# How an antibody Fv fits an MSP domain-containing protein

The starting design was an antibody Fv modelled against an MSP domain-containing protein from Thermoprotei. Its VH loops lay mainly across the target's strands, while VL reached the neighbouring loops and the end of a strand. All structures and binding effects described here were computed, not measured.

Target sequence: MGVPEISIERTRSGIRITNRSRDRVRIISVSLSYRYTVASTSSRSDQPYASRIGSEKSSLMRDLDPGSSIDIDFDLPEMLVSAEVVVERGKERHVVSRSFV

Starting Fv: VH: QVQLVQSGAEVKKPGSSVKVSCKASGGSTFLLIISWVRQAPGQGLEYLGWIFVSFGVTKYNEKFKGRVTITADKSTSTAYMELSSLRSEDTAVYYCARGGDITDSDYNPLAYWGQGTMVTVSS VL: DVVMTQSPLSLPVTLGQPASISCRSSQSLLDDNGITYLYWFQQRPGQSPRRLIYKGSNRSSGVPDRFSGSGSGTDFTLKISRVEAEDVGVYYCMQRFESPYTFGQGTKLEIK

Predicted complex (target, then binder):
């Protein structure tokens, strides 16, 4: 059995994770990566700001029937650069990733 | 259980600054955004801004340009709102609020509110 | 800024009667995915606000099913199917479609 078909879509308020496979799965965890701006510490005068990537991960442990979705809503969807979901089907775990840039 | 506890009431003179604290506990720190809202006596609600605690990213209501500063200490899950150059019209109850917890299935903003902090600005 | 306009501003109601509060936004709060960024709050006398409704029609945890939100685009309604004494307070709509988030003026619900 290959990787379960899971879609990860950016919404205005966050992400939507959809189980597009025929099997019930469990979403074990979600990891979100963000781009944000800080004042540059460089001595270069033409680079007053620097871009940073940060990430946060949380356990979900949520069952997801075929065709069902989980929304993760937050105020910062425009900062989001990627999402990574660990999904379990049976005794197998798989990683599904999506880049939004 | 999610709880937000704010610092106590303050009386301030015009031109001074106030710093109000908000400690969040009982919930996950995942996607923790703490927002600040104020309410002048007998008036409605006014949004000040928010902080994404993990990374210190902020967004302010431009009406408070340069007077409001929101910071956080992620090790204690505590946010701070500082309002400078106080005027009598800044007399209000200042609330903090956080978004929903990961376990709620409802991650939308302003789900849990602090008890409010009365700030009185008078001569 | 998005302007949120509530009506009525004062709403006297008899216990057990339904109540309806209107909120209108100066621009659409509906996104391309069908999500409506409209929220309702209740503030009982002397208390902090309490979120009742998120995303137009979803009740927050612990909110009785006599509260319902509806509407789309720019016109929204909060309904209380049968008003109880504990429902006294001020009700606010809020948008979070665009920063800064903005609230309506409030509707004061009173028992006659």
């Amino acid at each position: 059995m290959g990787v379960p078909e899971i879609s990860i879509e950016r919404t205005r308020s966050g992400i939507r994770i959809t189980n597009r496979s025929r099997d019930r799965v469990r979403i074990i965890s979600v990891s979100l990566s963000y781009r944000y701006t800080v004042a540059s510490t460089s001595s270069r005068s033409d680079q007053p700001y620097a871009s940073r990537i940060g990430s946060e991960k949380s356990s979900l442990m949520r069952d997801l029937d075929p065709g069902s979705s989980i929304d993760i809503d937050f105020d910062l969807p425009e900062m989001l650069v990627s999402a990574e979901v660990v999904v379990e089907r049976g005794k197998e775990r798989h990683v599904v990733s999506r880049s939004f840039v | 259980q999610v709880q937000l506890v704010q610092s106590g009431a303050e009386v301030k003179k015009p031109g001074s600054s106030v710093k109000v604290s908000c400690k969040a506990s009982g919930g996950s720190t995942f996607l923790l955004i703490i927002s600040w809202v104020r309410q002048a006596p007998g008036q409605g609600l006014e949004y000040l801004g928010w902080i994404f605690v993990s990374f210190g990213v902020t967004k302010y209501n431009e009406k408070f340009k340069g007077r409001v500063t929101i910071t956080a200490d992620k090790s204690t899950s505590t946010a701070y709102m500082e309002l400078s150059s106080l005027r009598s019209e800044d007399t209000a109850v200042y609330y903090c609020a956080r978004g929903g917890d990961i376990t709620d299935s409802d991650y939308n903003p302003l789900a849990y509110w602090g008890q409010g902090t009365m700030v009185t600005v008078s001569s | 800024d998005v302007v949120m306009t509530q009506s009525p501003l004062s709403l006297p109601v008899t216990l057990g009667q339904p109540a309806s509060i209107s909120c209108r936004s100066s621009q659409s709060l509906l996104d391309d995915n069908g999500i409506t960024y409209l929220y309702w709050f209740q503030q009982r006398p002397g208390q902090s606000p309490r979120r009742l409704i998120y995303k137009g029609s979803n009740r927050s945890s612990g909110v009785p099913d006599r509260f319902s939100g509806s509407g789309s685009g720019t016109d929204f309604t909060l309904k209380i199917s049968r008003v109880e004494a504990e429902d006294v307070g001020v009700y606010y709509c809020m948008q979070r479609f665009e920063s800064p988030y903005t609230f309506g003026q409030g509707t004061k619900l009173e028992i006659k």

Numbering is sequential along each chain rather than following an antibody scheme, and binder residues carry a VH or VL label.

VH F30, L31, F52 and F55 covered a strand surface that included target V30, L32, Y34, Y36 and E56. VL K55 and R96 formed salt bridges with target D73 and D75, respectively, and VL Y37 and F97 held the loop around target R12.

## CDR-H3 and the strand face

The substitution VH Y107R left predicted binding essentially unchanged, so the starting design remained the parent, the best design so far on which each variant was built. The tyrosine had hydrogen-bonded to target R62 and rested against D71 and I72. Arginine only grazed target D71 to D73, forming no salt bridge despite the nearby acids. VL Y37 gained a hydrogen bond to target S13, which may have offset the loss.

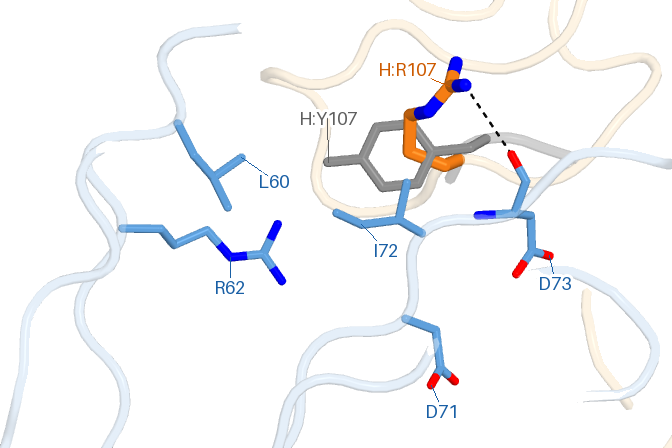
VH Y107R is shown near target R62, D71, I72 and D73, with the old side chain gray, the new one orange and target residues blue. The close-ups each come from a single predicted structure, whose polar contacts are dashed; the text counts only contacts that most of the models share.

Combining VH F30Y, F55L and N108T reduced predicted binding, and the parent was kept. VH F30 had spanned target V30, L32 and E56 to S58, whereas tyrosine retained only the latter stretch, perhaps because its hydroxyl suited the aliphatic pair poorly. VH L55 still met target Y34 and Y36 but no longer reached G54 to E56. VH T108, like the asparagine, just brushed target D73. Lost packing was a likely cause, though no single substitution could be blamed.

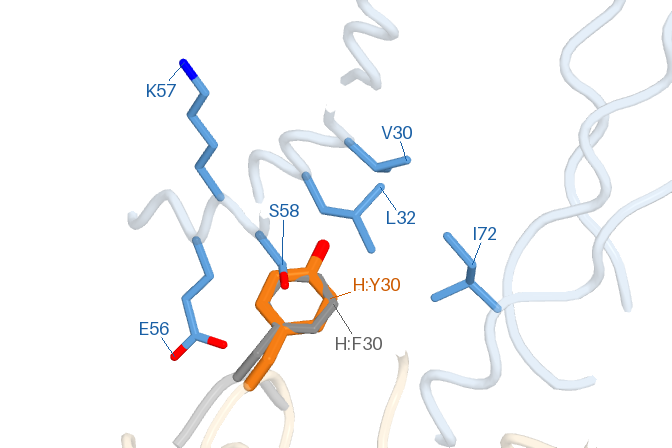
VH F30Y is shown with target V30, L32 and E56 to S58.

VH F30K alone was predicted to weaken binding greatly and was discarded. The variant could not be placed reliably on the target, so its contacts were unknown. Putting a flexible, charged side chain where a phenyl ring had covered target V30 and L32 would plausibly be costly.

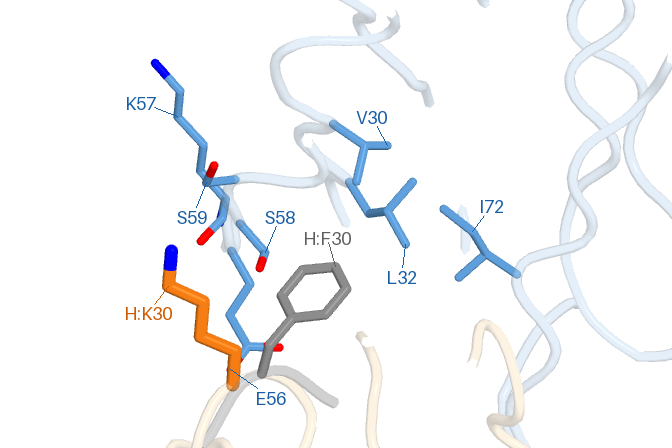
VH F30K, overlaid on the parent's pose, is shown near target V30, L32 and E56 to S59.

## The acidic stretch and its neighbours

With VL S99R, predicted binding improved, and this variant became the parent. The serine in CDR-L3 had made no lasting contact. Arginine was long enough to hydrogen-bond to the backbone of target D75 and form a salt bridge with the helical residue E78, so the gain probably came from giving an idle position a complementary charge.

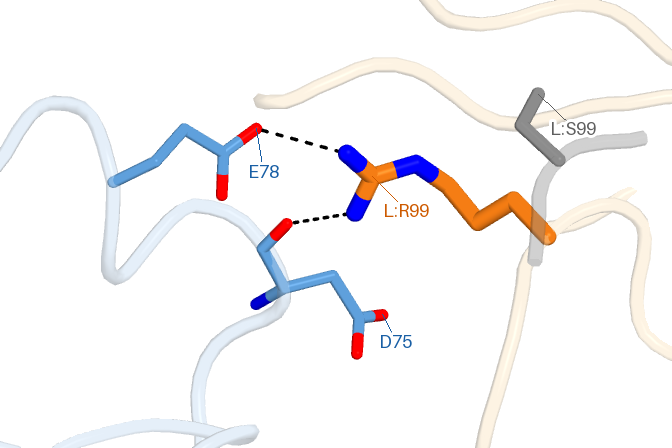
VL S99R is shown beside target D75 and E78.

VH V57Q made no appreciable difference to predicted binding and was not retained. Valine in CDR-H2 had touched target L76 and M79. Glutamine kept M79, exchanged L76 for Y36 and hydrogen-bonded to the backbone of target T37, while VL N33 lost its bond to target E9. The trade appeared roughly even.

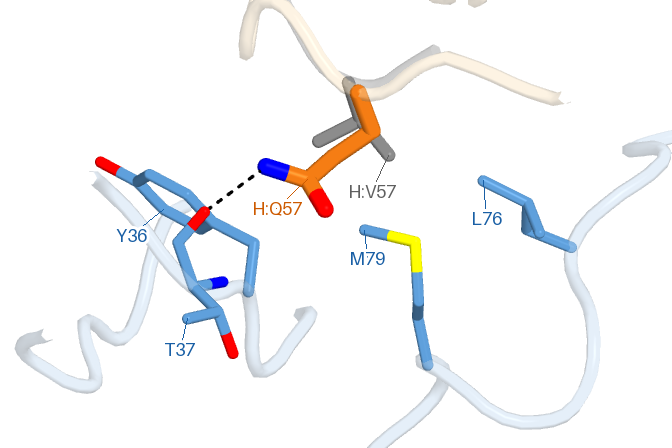
VH V57Q is shown among target Y36, T37, L76 and M79.

A variant carrying VH N108P with VL Y37W and K55N had sharply reduced predicted binding and was dropped. In the parent, VL K55 had formed salt bridges with target D71 and D73, but the shorter, neutral asparagine made no stable contact. VL W37 still lay against target R12 and S13, without the tyrosine's hydrogen bond to S13. VH P108 remained marginal to target D73. The lost polar interactions offered an explanation, although proline could also have constrained CDR-H3 unfavorably.

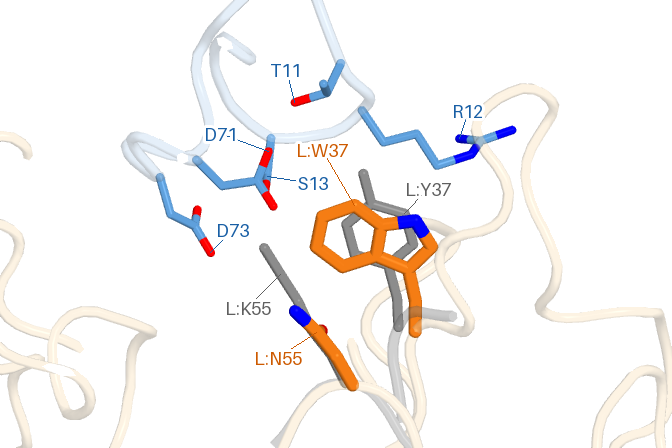
VL Y37W and K55N are shown with target R12, S13, D71 and D73.

## The VH loops across the strands

VH F30G was predicted to weaken binding substantially, leaving the parent in place. Without a side chain, the position lost target V30, L32 and K57 and only skimmed E56 and S58. Neighbouring VH L31 also lost its backbone hydrogen bond to target E56, suggesting that the change disturbed the seating of CDR-H1 as well.

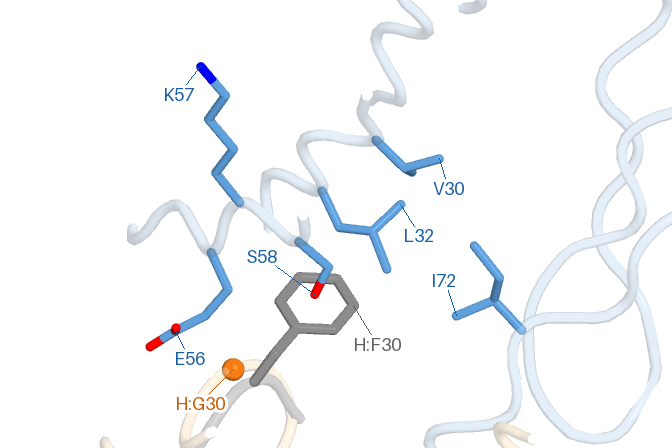
VH F30G is shown against target V30, L32 and E56 to S58.

Predicted binding was about the same with VH V57I, which was not carried forward. Isoleucine preserved the contacts with target L76 and M79 and added Y36, while hydrogen bonds elsewhere were both gained and lost. Together with the glutamine result, this suggested a tolerant position where extra contact bought little.

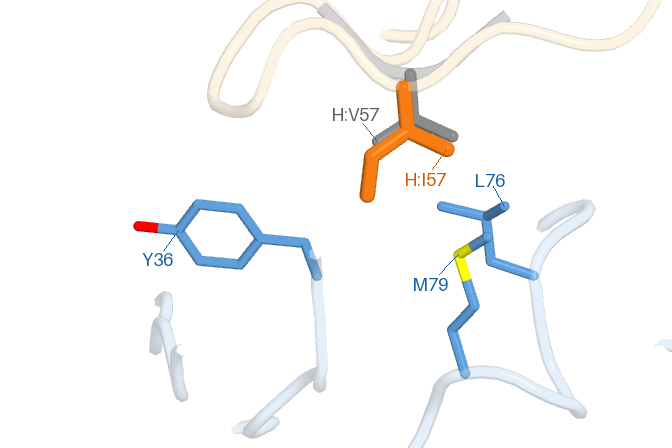
VH V57I is shown next to target Y36, L76 and M79.

VH Y107W also left predicted binding unchanged, and the parent stood. Tyrosine had lain against target R62, I70 and I72 and hydrogen-bonded to R62. Tryptophan gave up that bond and settled on target L60, I72 and D73, so the larger ring shifted the footprint without evident benefit.

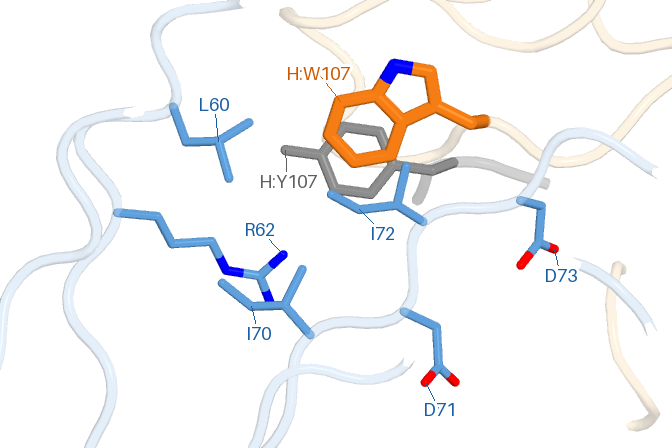
VH Y107W is shown with target L60, R62 and I70 to D73.

With VH F30I, predicted binding was greatly reduced, so phenylalanine stayed. Isoleucine touched target E56 and S58 but missed V30, L32 and K57. Hydrophobicity alone was apparently insufficient: a short, branched side chain could not reproduce the reach and flat face of the ring.

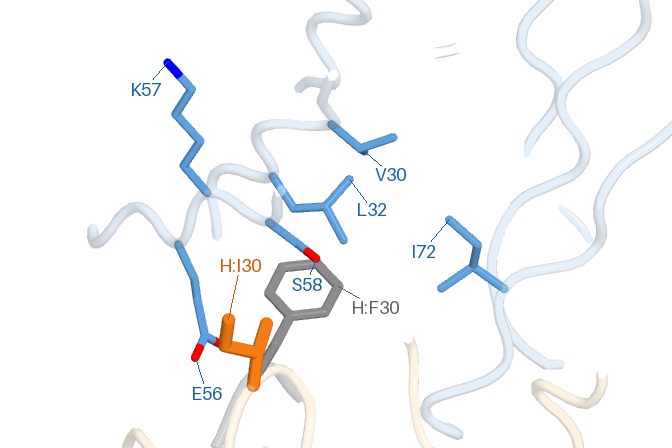
VH F30I is shown near target V30, L32 and E56 to S58.

Together, VH F30Q, VH S54H and VL F97W were predicted to weaken binding severely, and none was kept. Of the ring's former partners, VH Q30 retained only target S58. VH H54 lost the serine's hydrogen bond to target E56, whereas VL W97 preserved both the packing and the backbone hydrogen bond with target R12. The other VH F30 variants made that position the leading suspect, but its share was not isolated here.

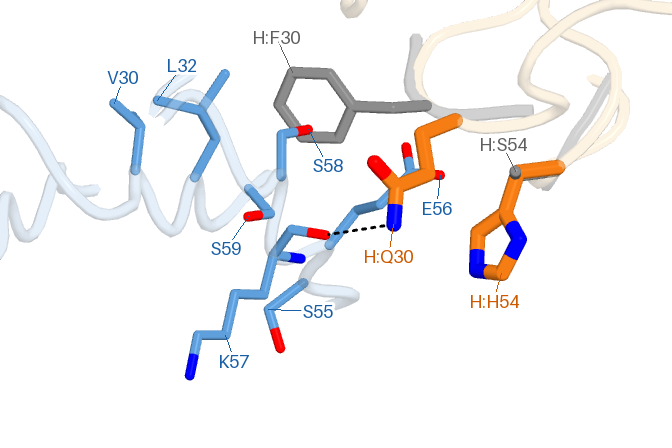
VH F30Q and S54H are shown with target V30, L32 and S55 to S59.

## The helix edge and the CDR-H3 contacts

VH K59R had no clear effect on predicted binding and was set aside. Both side chains leaned on target L76, and arginine added a salt bridge to E78. Because VL R99 already engaged that glutamate, another positive partner may have had little to offer.

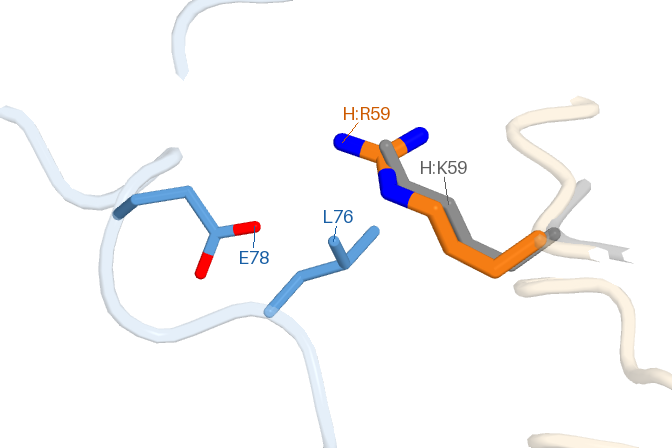
VH K59R is shown beside target L76 and E78.

VH N108S was predicted to strengthen binding and joined VL S99R in the parent. Asparagine had hardly reached target D73, but serine hydrogen-bonded to it, presumably because the compact hydroxyl sat well beside the acid. The gain came despite lost contacts elsewhere with target E9, T11 and L76. Asparagine had also bonded to D73 in the neutral VH V57I and Y107W variants, so that bond alone may not explain the result.

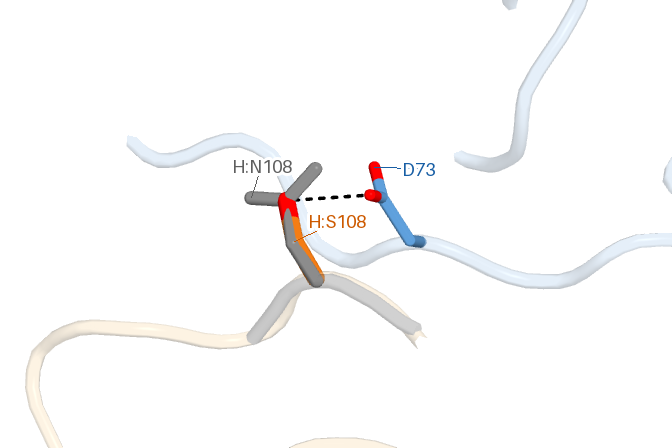
VH N108S is shown with target D73.

VH I102Y reduced predicted binding and was not adopted. Isoleucine had rested on target L60 and I72. Tyrosine kept L60 and lost I72, while adding hydrogen bonds to target S58, the S59 backbone and, through its own backbone, R62. These contacts did not readily explain the decline, though new polar bonds may not have repaid the lost hydrophobic packing and the cost of shedding water.

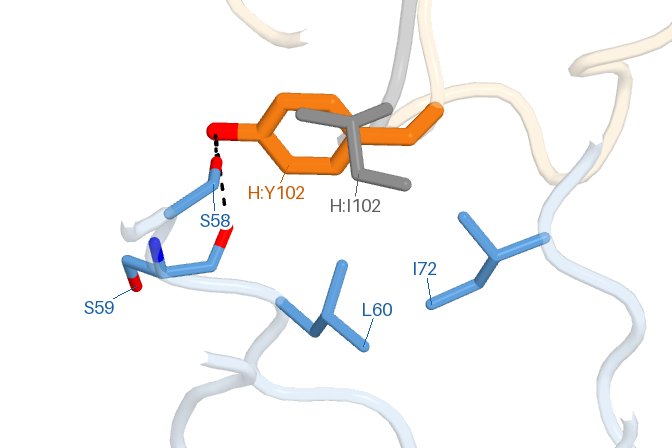
VH I102Y is shown among target S58, S59, L60 and I72.

The combination of VH G99P, D106N and Y107N improved predicted binding and became the parent. VH P99, like glycine, made no persistent target contact, but might have stiffened CDR-H3. VH D106N removed a negative charge and brought a previously uninvolved position just within reach of target R62. VH N107 lost the tyrosine's bond to target R62 and its contacts with I70 and D71, instead fitting against I72 and D73 and hydrogen-bonding to the D73 backbone. Their separate contributions remained unresolved.

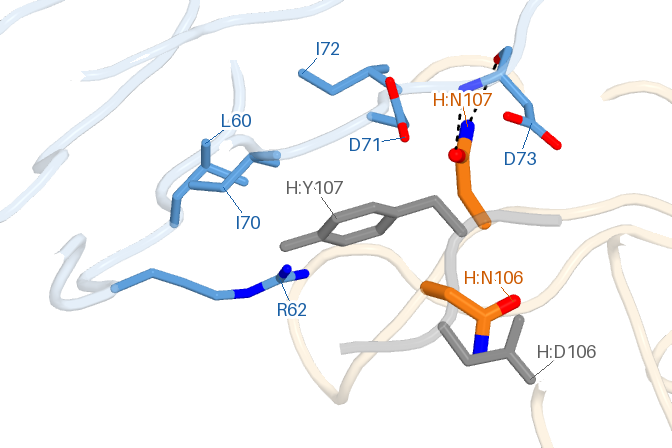
VH Y107N and D106N are shown near target L60, R62 and I70 to D73.

## The whole interface

The best design carried VL S99R and VH G99P, D106N, Y107N and N108S. Its predicted binding was greatly improved over the start, and its interface was modelled with confidence.

Final Fv: VH: QVQLVQSGAEVKKPGSSVKVSCKASGGSTFLLIISWVRQAPGQGLEYLGWIFVSFGVTKYNEKFKGRVTITADKSTSTAYMELSSLRSEDTAVYYCARPGDITDSNNSPLAYWGQGTMVTVSS VL: DVVMTQSPLSLPVTLGQPASISCRSSQSLLDDNGITYLYWFQQRPGQSPRRLIYKGSNRSSGVPDRFSGSGSGTDFTLKISRVEAEDVGVYYCMQRFERPYTFGQGTKLEIK

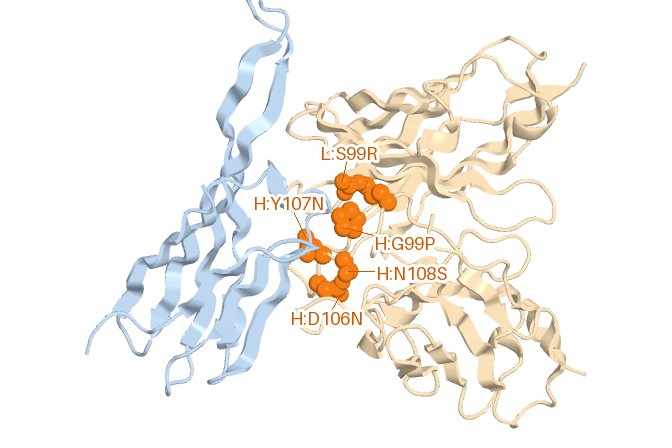
The final complex is shown with the target pale blue, the binder pale orange and side chains that differ from the start as orange spheres.

On the strand face, the predictions favored phenylalanine at VH 30, reaching target V30 and L32. Every variant that replaced it fared worse, and lysine, glycine or isoleucine was enough to cause a large loss. The best design also kept hydrophobic VH L31, F52 and F55 around it, along with the small VH S54 hydroxyl at target E56. At VH 102, isoleucine was preferred to tyrosine.

Along target D73, D75 and E78, the models favored positive charges at VL 55, 96 and 99, although only the arginine at VL 99 was tested alone. They also favored compact hydrogen-bonding residues near target D73: serine at VH 108 and, as part of a combination, asparagine at VH 107. Aromatic VL Y37 and F97 continued to hold the target's R12 loop.

The predictions argued against giving up ring packing or existing salt bridges, and showed no reward for the larger side chains tried at VH 57, 59 and 107.